# Mutating a nanobody against a phage tail protein

The target is a phage tail protein from Desulfovibrionaceae.

Target sequence, possibly a single domain: MKRYFSPETKSFYIEGVGSIPADAVPVTLEQHIEMQSAKENGKIIQSDENGKPVAVEPPPEPEPEPPTYEELRQTAILEKWPMAAQLEALTEAAEDPARPEKMNQLLADVQEVKAKYPKPEGE

Starting nanobody, numbered sequentially along the chain: EVQLQASGGGLVQPGGSLRLSCAASGITIDYYIMSWYRQAPGKQREVVATIPPGGPTYYQDSVEGRFTISRDMAKNTVYLQMNSLKPEDTAVYFCNAFRVIDGIQAYWGQGTQVTVSS

Predicted starting complex, target first:
């Protein structure tokens, strides 16, 4: 069966199996298999200058930025107060009569975290 | 000013469905732990469902599988889809917004009455 590669979609098509894009160019079964194997091994399929498929290494992921003061605060709070613990504190404080002790401790811990990771000057 | 407007309550027969809405203004719900609470006559207010930023959702055992909390960030609105309603679901339902990181303030909406009766 005849096979095609679309440079625009970066995908392969088989004659008689669905519609074939107008920009698609013929490729061999061997090329199709080779590209599929490369995809399975973590490469990405691009189009070369002639519209033919090529397998390339994915671009390197950018190095992560250092965490912001906001992210450091969030991580520190979540370490001691996972979401479930925060919800428990909120729920207990909303009772009648209120049981505010966990909420009070959570808020005190938040102030300590804010002091440890202050907002930068000039922002 | 922060406002949470809860709506969608009403009278429904057992087995029926309702969808509650909580439209928020003055905050962006994406950054808040959004919750639904309910209070039946003579009972304490209790959490029903919660959707934190980034998930996962949490449900009280008695409603899990029947209720679904969701948010629509384009409308800045939180929903509670309530299916297979039972008489014990009869209560005033309240929405709540809470964010511990930058603020200590919890915001409460006005209640909306849900009544499940034959």
């Amino acid at each position: 069966m005849k096979r095609y590669f679309s440079p625009e979609t970066k995908s392969f098509y088989i004659e008689g199996v669905g519609s074939i894009p107008a920009d698609a160019v013929p490729v061999t079964l061997e090329q199709h298999i080779e590209m599929q194997s490369a995809k399975e091994n973590g490469k990405i399929i691009q189009s070369d200058e002639n519209g033919k498929p090529v397998a390339v290494e994915p671009p390197p992921e950018p190095e992560p930025e250092p965490p912001t003061y906001e992210e450091l605060r969030q991580t520190a709070i979540l370490e001691k107060w996972p979401m479930a613990a925060q919800l428990e504190a909120l729920t207990e404080a909303a009772e009648d009569p209120a049981r505010p002790e966990k909420m009070n401790q959570l808020l005190a811990d938040v102030q300590e975290v804010k002091a440890k990771y202050p907002k930068p000057e000039g922002e | 000013e922060v406002q949470l407007q809860a709506s969608g309550g009403g009278l429904v027969q057992p087995g029926g469905s309702l969808r509650l809405s909580c439209a928020a203004s003055g905050i962006t719900i994406d950054y808040y732990i959004m919750s639904w609470y309910r209070q039946a006559p003579g009972k304490q207010r209790e959490v029903v469902a919660t959707i934190p930023p980034g998930g996962p959702t949490y449900y009280q055992d008695s409603v899990e599988g029947r209720f679904t909390i969701s948010r629509d960030m384009a409308k800045n609105t939180v929903y509670l889809q309530m299916n297979s309603l039972k008489p014990e679901d009869t209560a005033v339902y309240f929405c709540n917004a809470f964010r511990v990181i930058d603020g200590i303030q919890a915001y409460w909406g006005q209640g909306t009455q849900v009544t499940v009766s034959s």

Every structure and every verdict on binding here comes from computational prediction, not from measurement.

## Design 1: Y58E and I104F

The starting nanobody has no reliable placement on the target, so Y58 in CDR2 and I104 in CDR3 have no assignable contacts. What do Y58E and I104F do?

Result: The design outperforms the start in silico and becomes the current lead. F104 rests against target M103 and L107, while E58 finds no lasting partner. Hydrophobic burial may help, but neither mutation is tested alone.

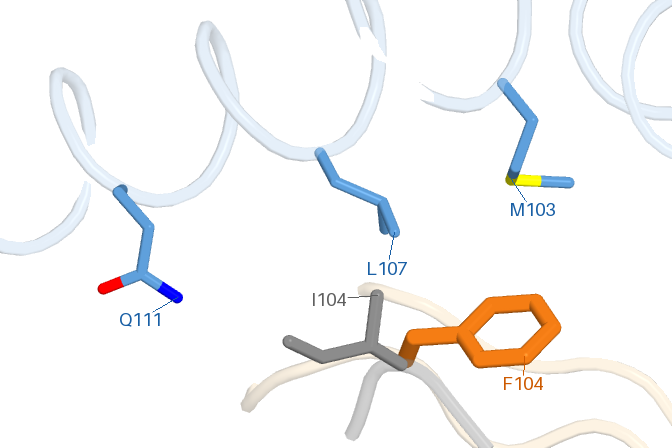
I104F beside target M103, L107 and Q111, with the old side chain gray, the new one orange and target residues blue. Here and below, any dashes link polar atoms that lie close in one sampled model; only those that persist from model to model count as bonds in the text.

## Design 2: V100L

V100 in CDR3 sits against target I77 and V110. How does the longer side chain of V100L fare?

Result: It underperforms the current lead in silico. No convincing binding mode remains, suggesting that this site has little room for leucine.

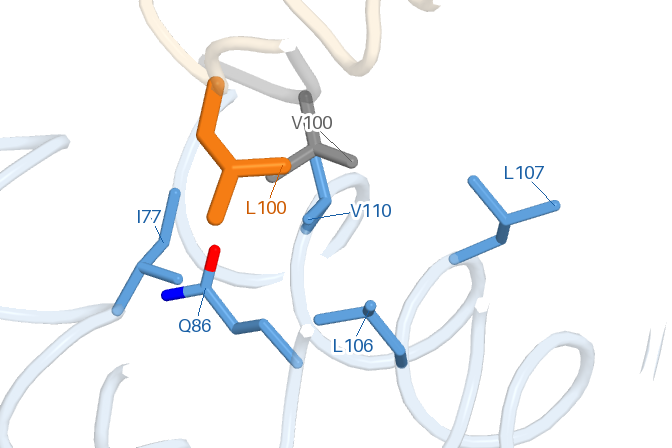
V100L with target I77, Q86, L106, L107 and V110.

## Design 3: S35K

S35 in CDR1 only grazes target L87. What happens with S35K?

Result: In silico, the design underperforms by a wide margin and cannot be placed reliably. A long, charged side chain is probably hard to accommodate beside the target's leucine.

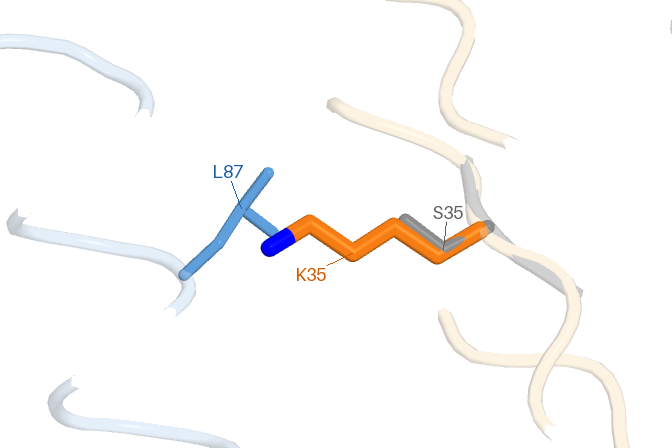
S35K laid onto the earlier design's pose, near target L87.

## Design 4: I101L and F104I

In CDR3, I101 contacts target Q74, and F104 contacts target M103 and L107. What follows from pairing I101L with the reversion F104I?

Result: The pair outperforms the current lead in silico, and both mutations carry forward. L101 brushes target E70, I104 meets target M103, L106 and L107, and binder I33 gains target L87. The loop may sit more snugly, though either mutation could be responsible.

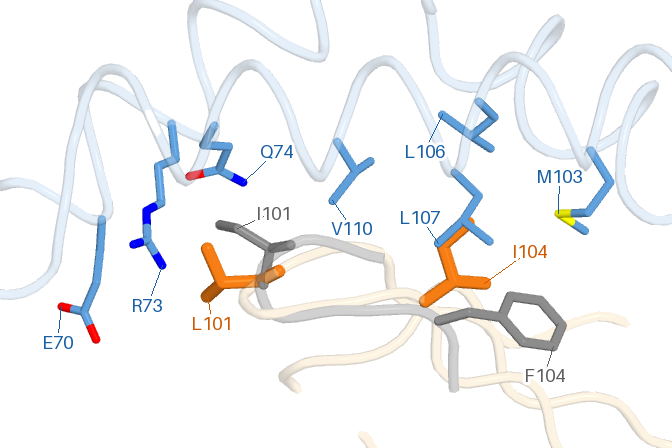
I101L and F104I with target E70, R73, Q74, M103, L106, L107 and V110.

## Design 5: I104W

Binder I104 lies on target M103, L106 and L107. How does the large ring of I104W compare?

Result: Tryptophan underperforms isoleucine in silico. It keeps target M103 and L107 but loses L106, so a compact, branched side chain seems to fit this helical surface better.

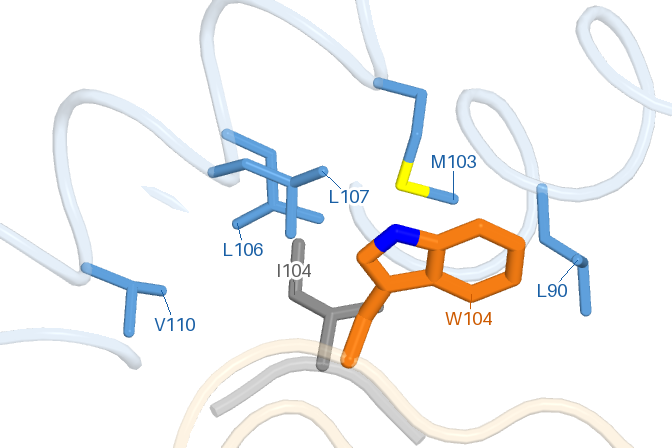
I104W with target L90, M103, L106, L107 and V110.

## Design 6: I33V and V100D

I33 in CDR1 touches target M83 and L87, while binder V100 now meets target I77, Q86 and L106. What do I33V and V100D do together?

Result: The combination underperforms heavily in silico, with no dependable docked structure. Burying a charge among hydrophobic residues is a likely cost, but the shortening of binder residue 33 may also contribute.

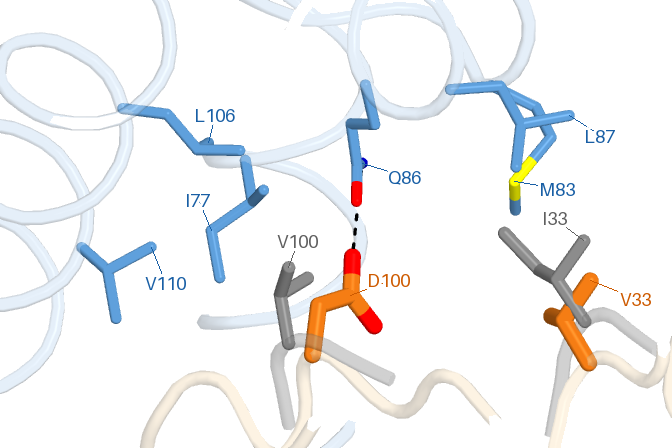
V100D and I33V with target I77, M83, Q86, L87, L106 and V110.

## Design 7: F98V and I104M

In CDR3, F98 presses on target Q86, L90 and M103, and I104 on target M103, L106 and L107. What is the effect of F98V with I104M?

Result: This design underperforms in silico. V98 has no consistent contact, M104 meets target L90 and M103, and the nanobody shifts. Binder Y31, P53 and L101 gain target Q74, M83 and V110, respectively, while binder Y37 loses target T91, hydrogen bond included, and binder Q44 loses its packing against target E95. The new contacts apparently fail to repay the losses, and the mutations' effects cannot be separated.

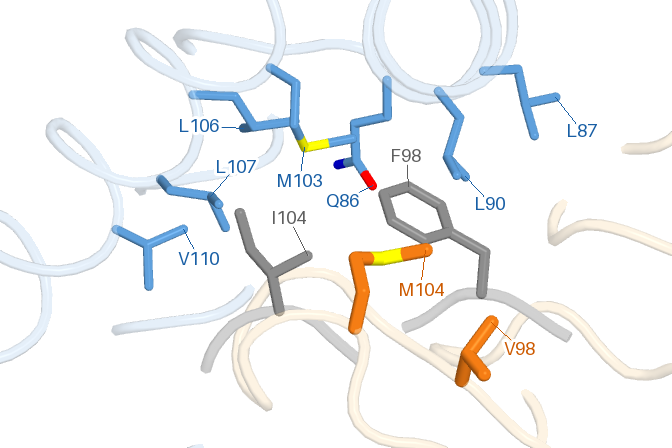
I104M and F98V with target Q86, L87, L90, M103, L106, L107 and V110.

## Design 8: F98G

F98G removes the binder ring that contacts target Q86, L90 and M103. How does the design respond?

Result: It greatly underperforms the current lead in silico, and its placement becomes uncertain. Glycine probably leaves a cavity and may loosen CDR3.

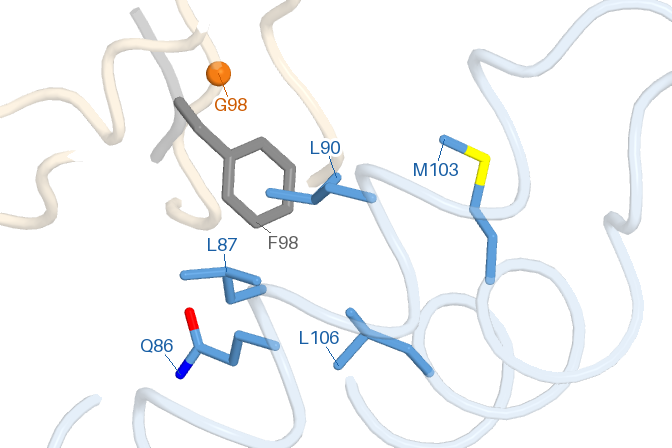
F98G with target Q86, L87, L90, M103 and L106.

## Design 9: E58Y and D102Y

Binder E58 has no stable partner, whereas D102 in CDR3 forms a salt bridge with target R73. What happens when E58Y and D102Y replace both acids?

Result: The double mutant underperforms severely in silico and yields no trustworthy complex. Added bulk or lost charge at either position could be the cause.

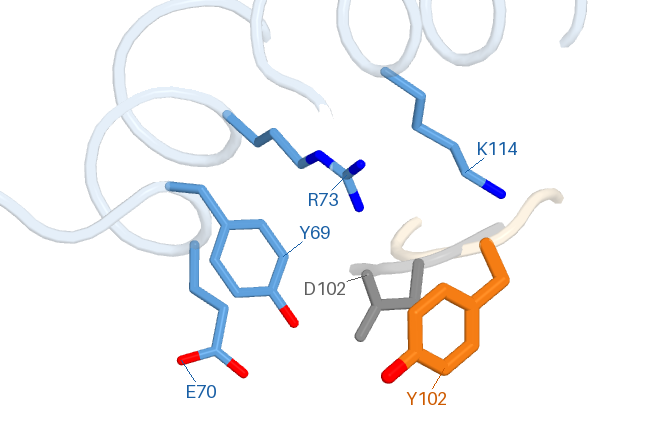
D102Y laid onto the earlier design's pose, near target Y69, E70, R73 and K114.

## Design 10: S35G and I104M

Binder S35 lightly touches target L87, and binder I104 covers target M103, L106 and L107. How do S35G and I104M fare together?

Result: In silico they underperform by a large margin, leaving no credible placement. Design 7 still docks with M104, which casts suspicion on glycine's flexibility, but neither mutation is isolated.

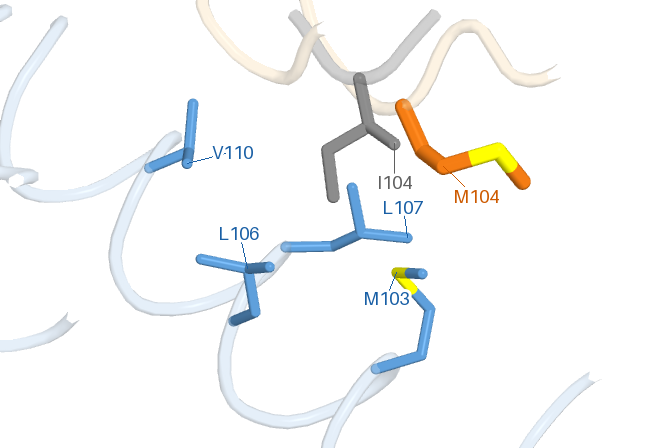
I104M with target M103, L106, L107 and V110.

## Design 11: T50M

T50 in CDR2 leans on target L87. What does T50M change?

Result: The design roughly matches the current lead in silico, and T50 stays. Methionine reaches target A84 as well as L87, but the added contact brings no clear predicted benefit.

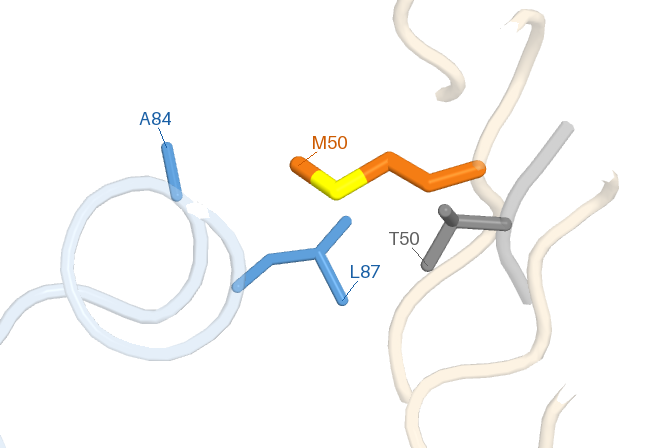
T50M with target A84 and L87.

## Design 12: P52V

P52 in CDR2 rests on target M83. How does P52V, a swap of similar size, perform?

Result: Valine sharply underperforms proline in silico. It holds no steady contact, and binder I33 loses target L87. Proline's rigid ring may both supply packing and shape the surrounding surface.

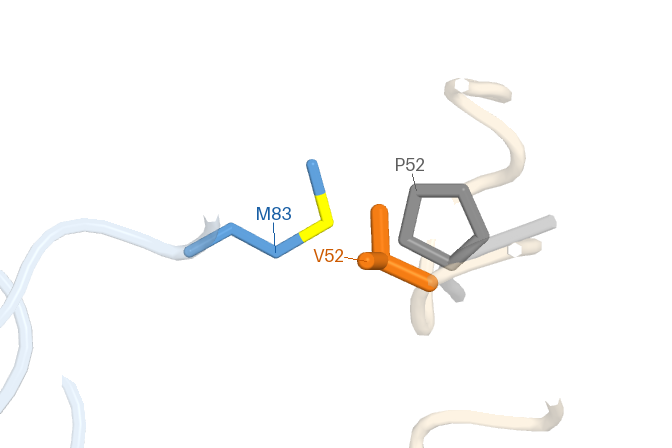
P52V with target M83.

## Design 13: D102M

Binder D102 pairs its charge with target R73. What happens when D102M makes the position neutral?

Result: The two designs are about level in silico, so D102 is kept. M102 skims target Y69 and E70, and binder I33 loses target L87. The salt bridge appears dispensable, so its loss alone is unlikely to explain design 9.

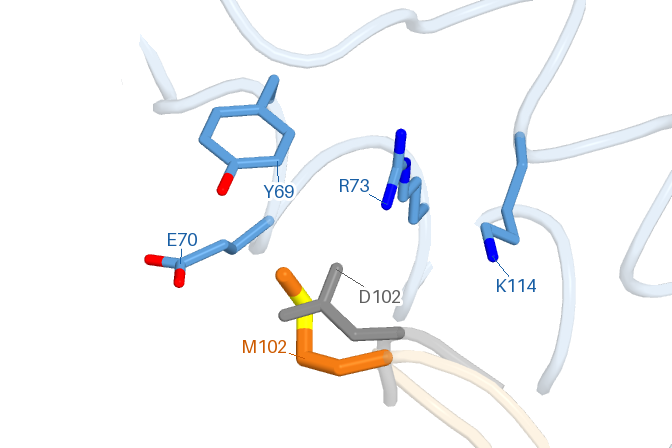
D102M with target Y69, E70, R73 and K114.

## Design 14: F98N

Binder F98 lies against target Q86, L90 and M103. How does the amide of F98N do there?

Result: The mutant underperforms drastically in silico, with no well-defined binding mode. Small, polar asparagine is probably a poor partner for the target's leucine and methionine.

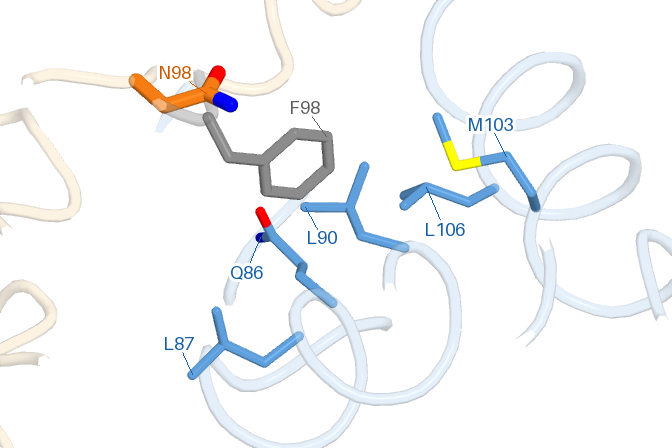
F98N with target Q86, L87, L90, M103 and L106.

## Design 15: V100T

Binder V100 nestles against target I77, Q86 and L106. What follows when V100T exchanges a methyl group for a hydroxyl?

Result: Threonine outperforms valine in silico and joins the current lead. It lightly touches target I77, Q86, L106 and V110. Binder T50 and E58 gain target M83, and binder L101 gains a backbone hydrogen bond to target R73, while binder I33 loses target L87. Threonine keeps valine's shape, and its hydroxyl may suit the target's nearby glutamine.

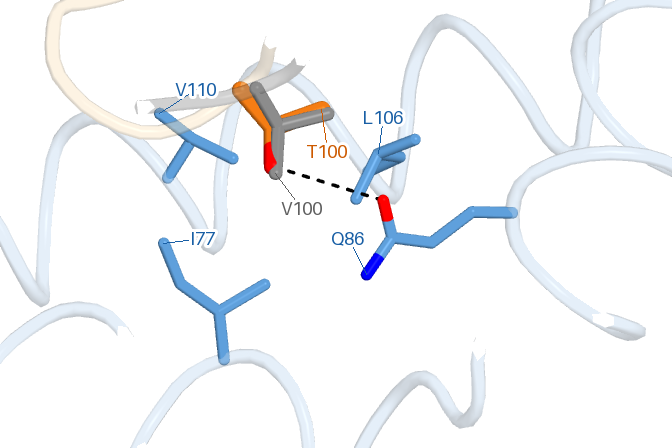
V100T with target I77, Q86, L106 and V110.

## Design 16: F98L

Binder F98 still contacts target Q86, L90 and M103. What does the aliphatic side chain of F98L do?

Result: This design outperforms the current lead in silico and replaces it. L98 retains target Q86 and L90 but not M103, and binder D102 trades its salt bridge with target R73 for contact with target K114. The site seems to need a hydrophobic side chain of sufficient reach, though not necessarily a ring.

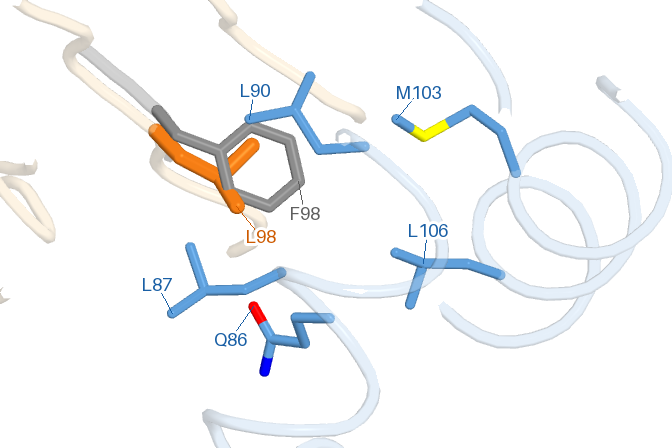
F98L with target Q86, L87, L90, M103 and L106.

## Design 17: T50L

Binder T50 now touches both M83 and L87 of the target. How does T50L compare?

Result: In silico, leucine underperforms by a long way. It keeps only target L87, binder E58 loses target M83, and binder Y37 loses its hydrogen bond to target T91. Since flexible methionine is tolerated in an earlier lead, leucine's branching may matter more than its size.

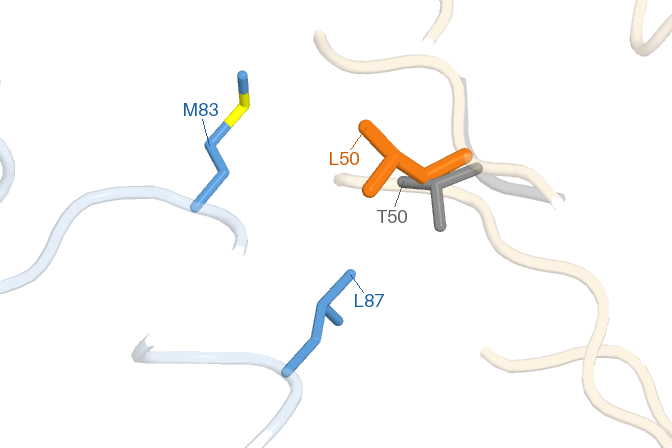
T50L with target M83 and L87.

## The overall best design

Design 16 is the best and far outperforms the start in silico, with a confidently predicted interface. It carries Y58E, F98L, V100T and I101L.

Final sequence: EVQLQASGGGLVQPGGSLRLSCAASGITIDYYIMSWYRQAPGKQREVVATIPPGGPTEYQDSVEGRFTISRDMAKNTVYLQMNSLKPEDTAVYFCNALRTLDGIQAYWGQGTQVTVSS

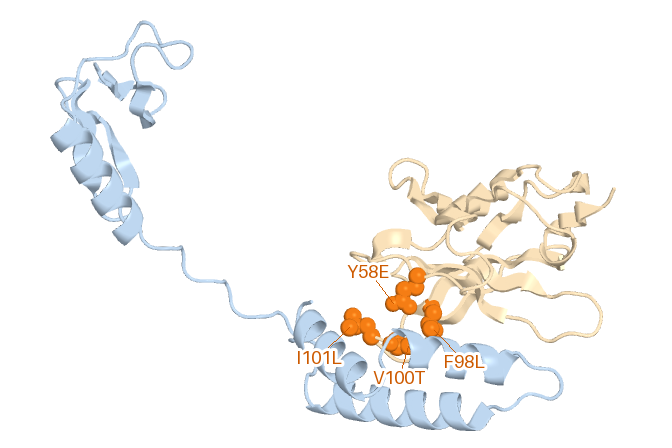
The whole final complex, with the target pale blue, the binder pale orange and side chains that differ from the start as orange spheres.

## What this target wants from a binder

The predictions favor medium-sized hydrophobic side chains on the target's helices, supported by polar contacts. In CDR3, L98 covers target Q86 and L90, and I104 covers target M103, L106 and L107. Binder position 100 favors a small, branched residue, with threonine hydrogen-bonding to target Q86 in the final model. Binder L101 lies along target E70, R73 and Q74. Binder D102 ends up salt-bridged to target K114, although an earlier lead tolerates methionine in its place.

Binder I33, T50, P52 and E58 gather around target M83, where the models favor keeping the proline and the compact threonine. The framework also contributes: Y37 hydrogen-bonds to target T91, Q44 meets target E95 and the backbone of target D96, and W108 rests on target L90.

The predictions disfavor glycine or asparagine at binder position 98, leucine at 50 or 100, lysine at 35, valine at 52 and tryptophan at 104. Aspartate at 100 is also suspect, though tested only in a pair. Overall, they favor matching the target's shape over adding hydrophobic bulk.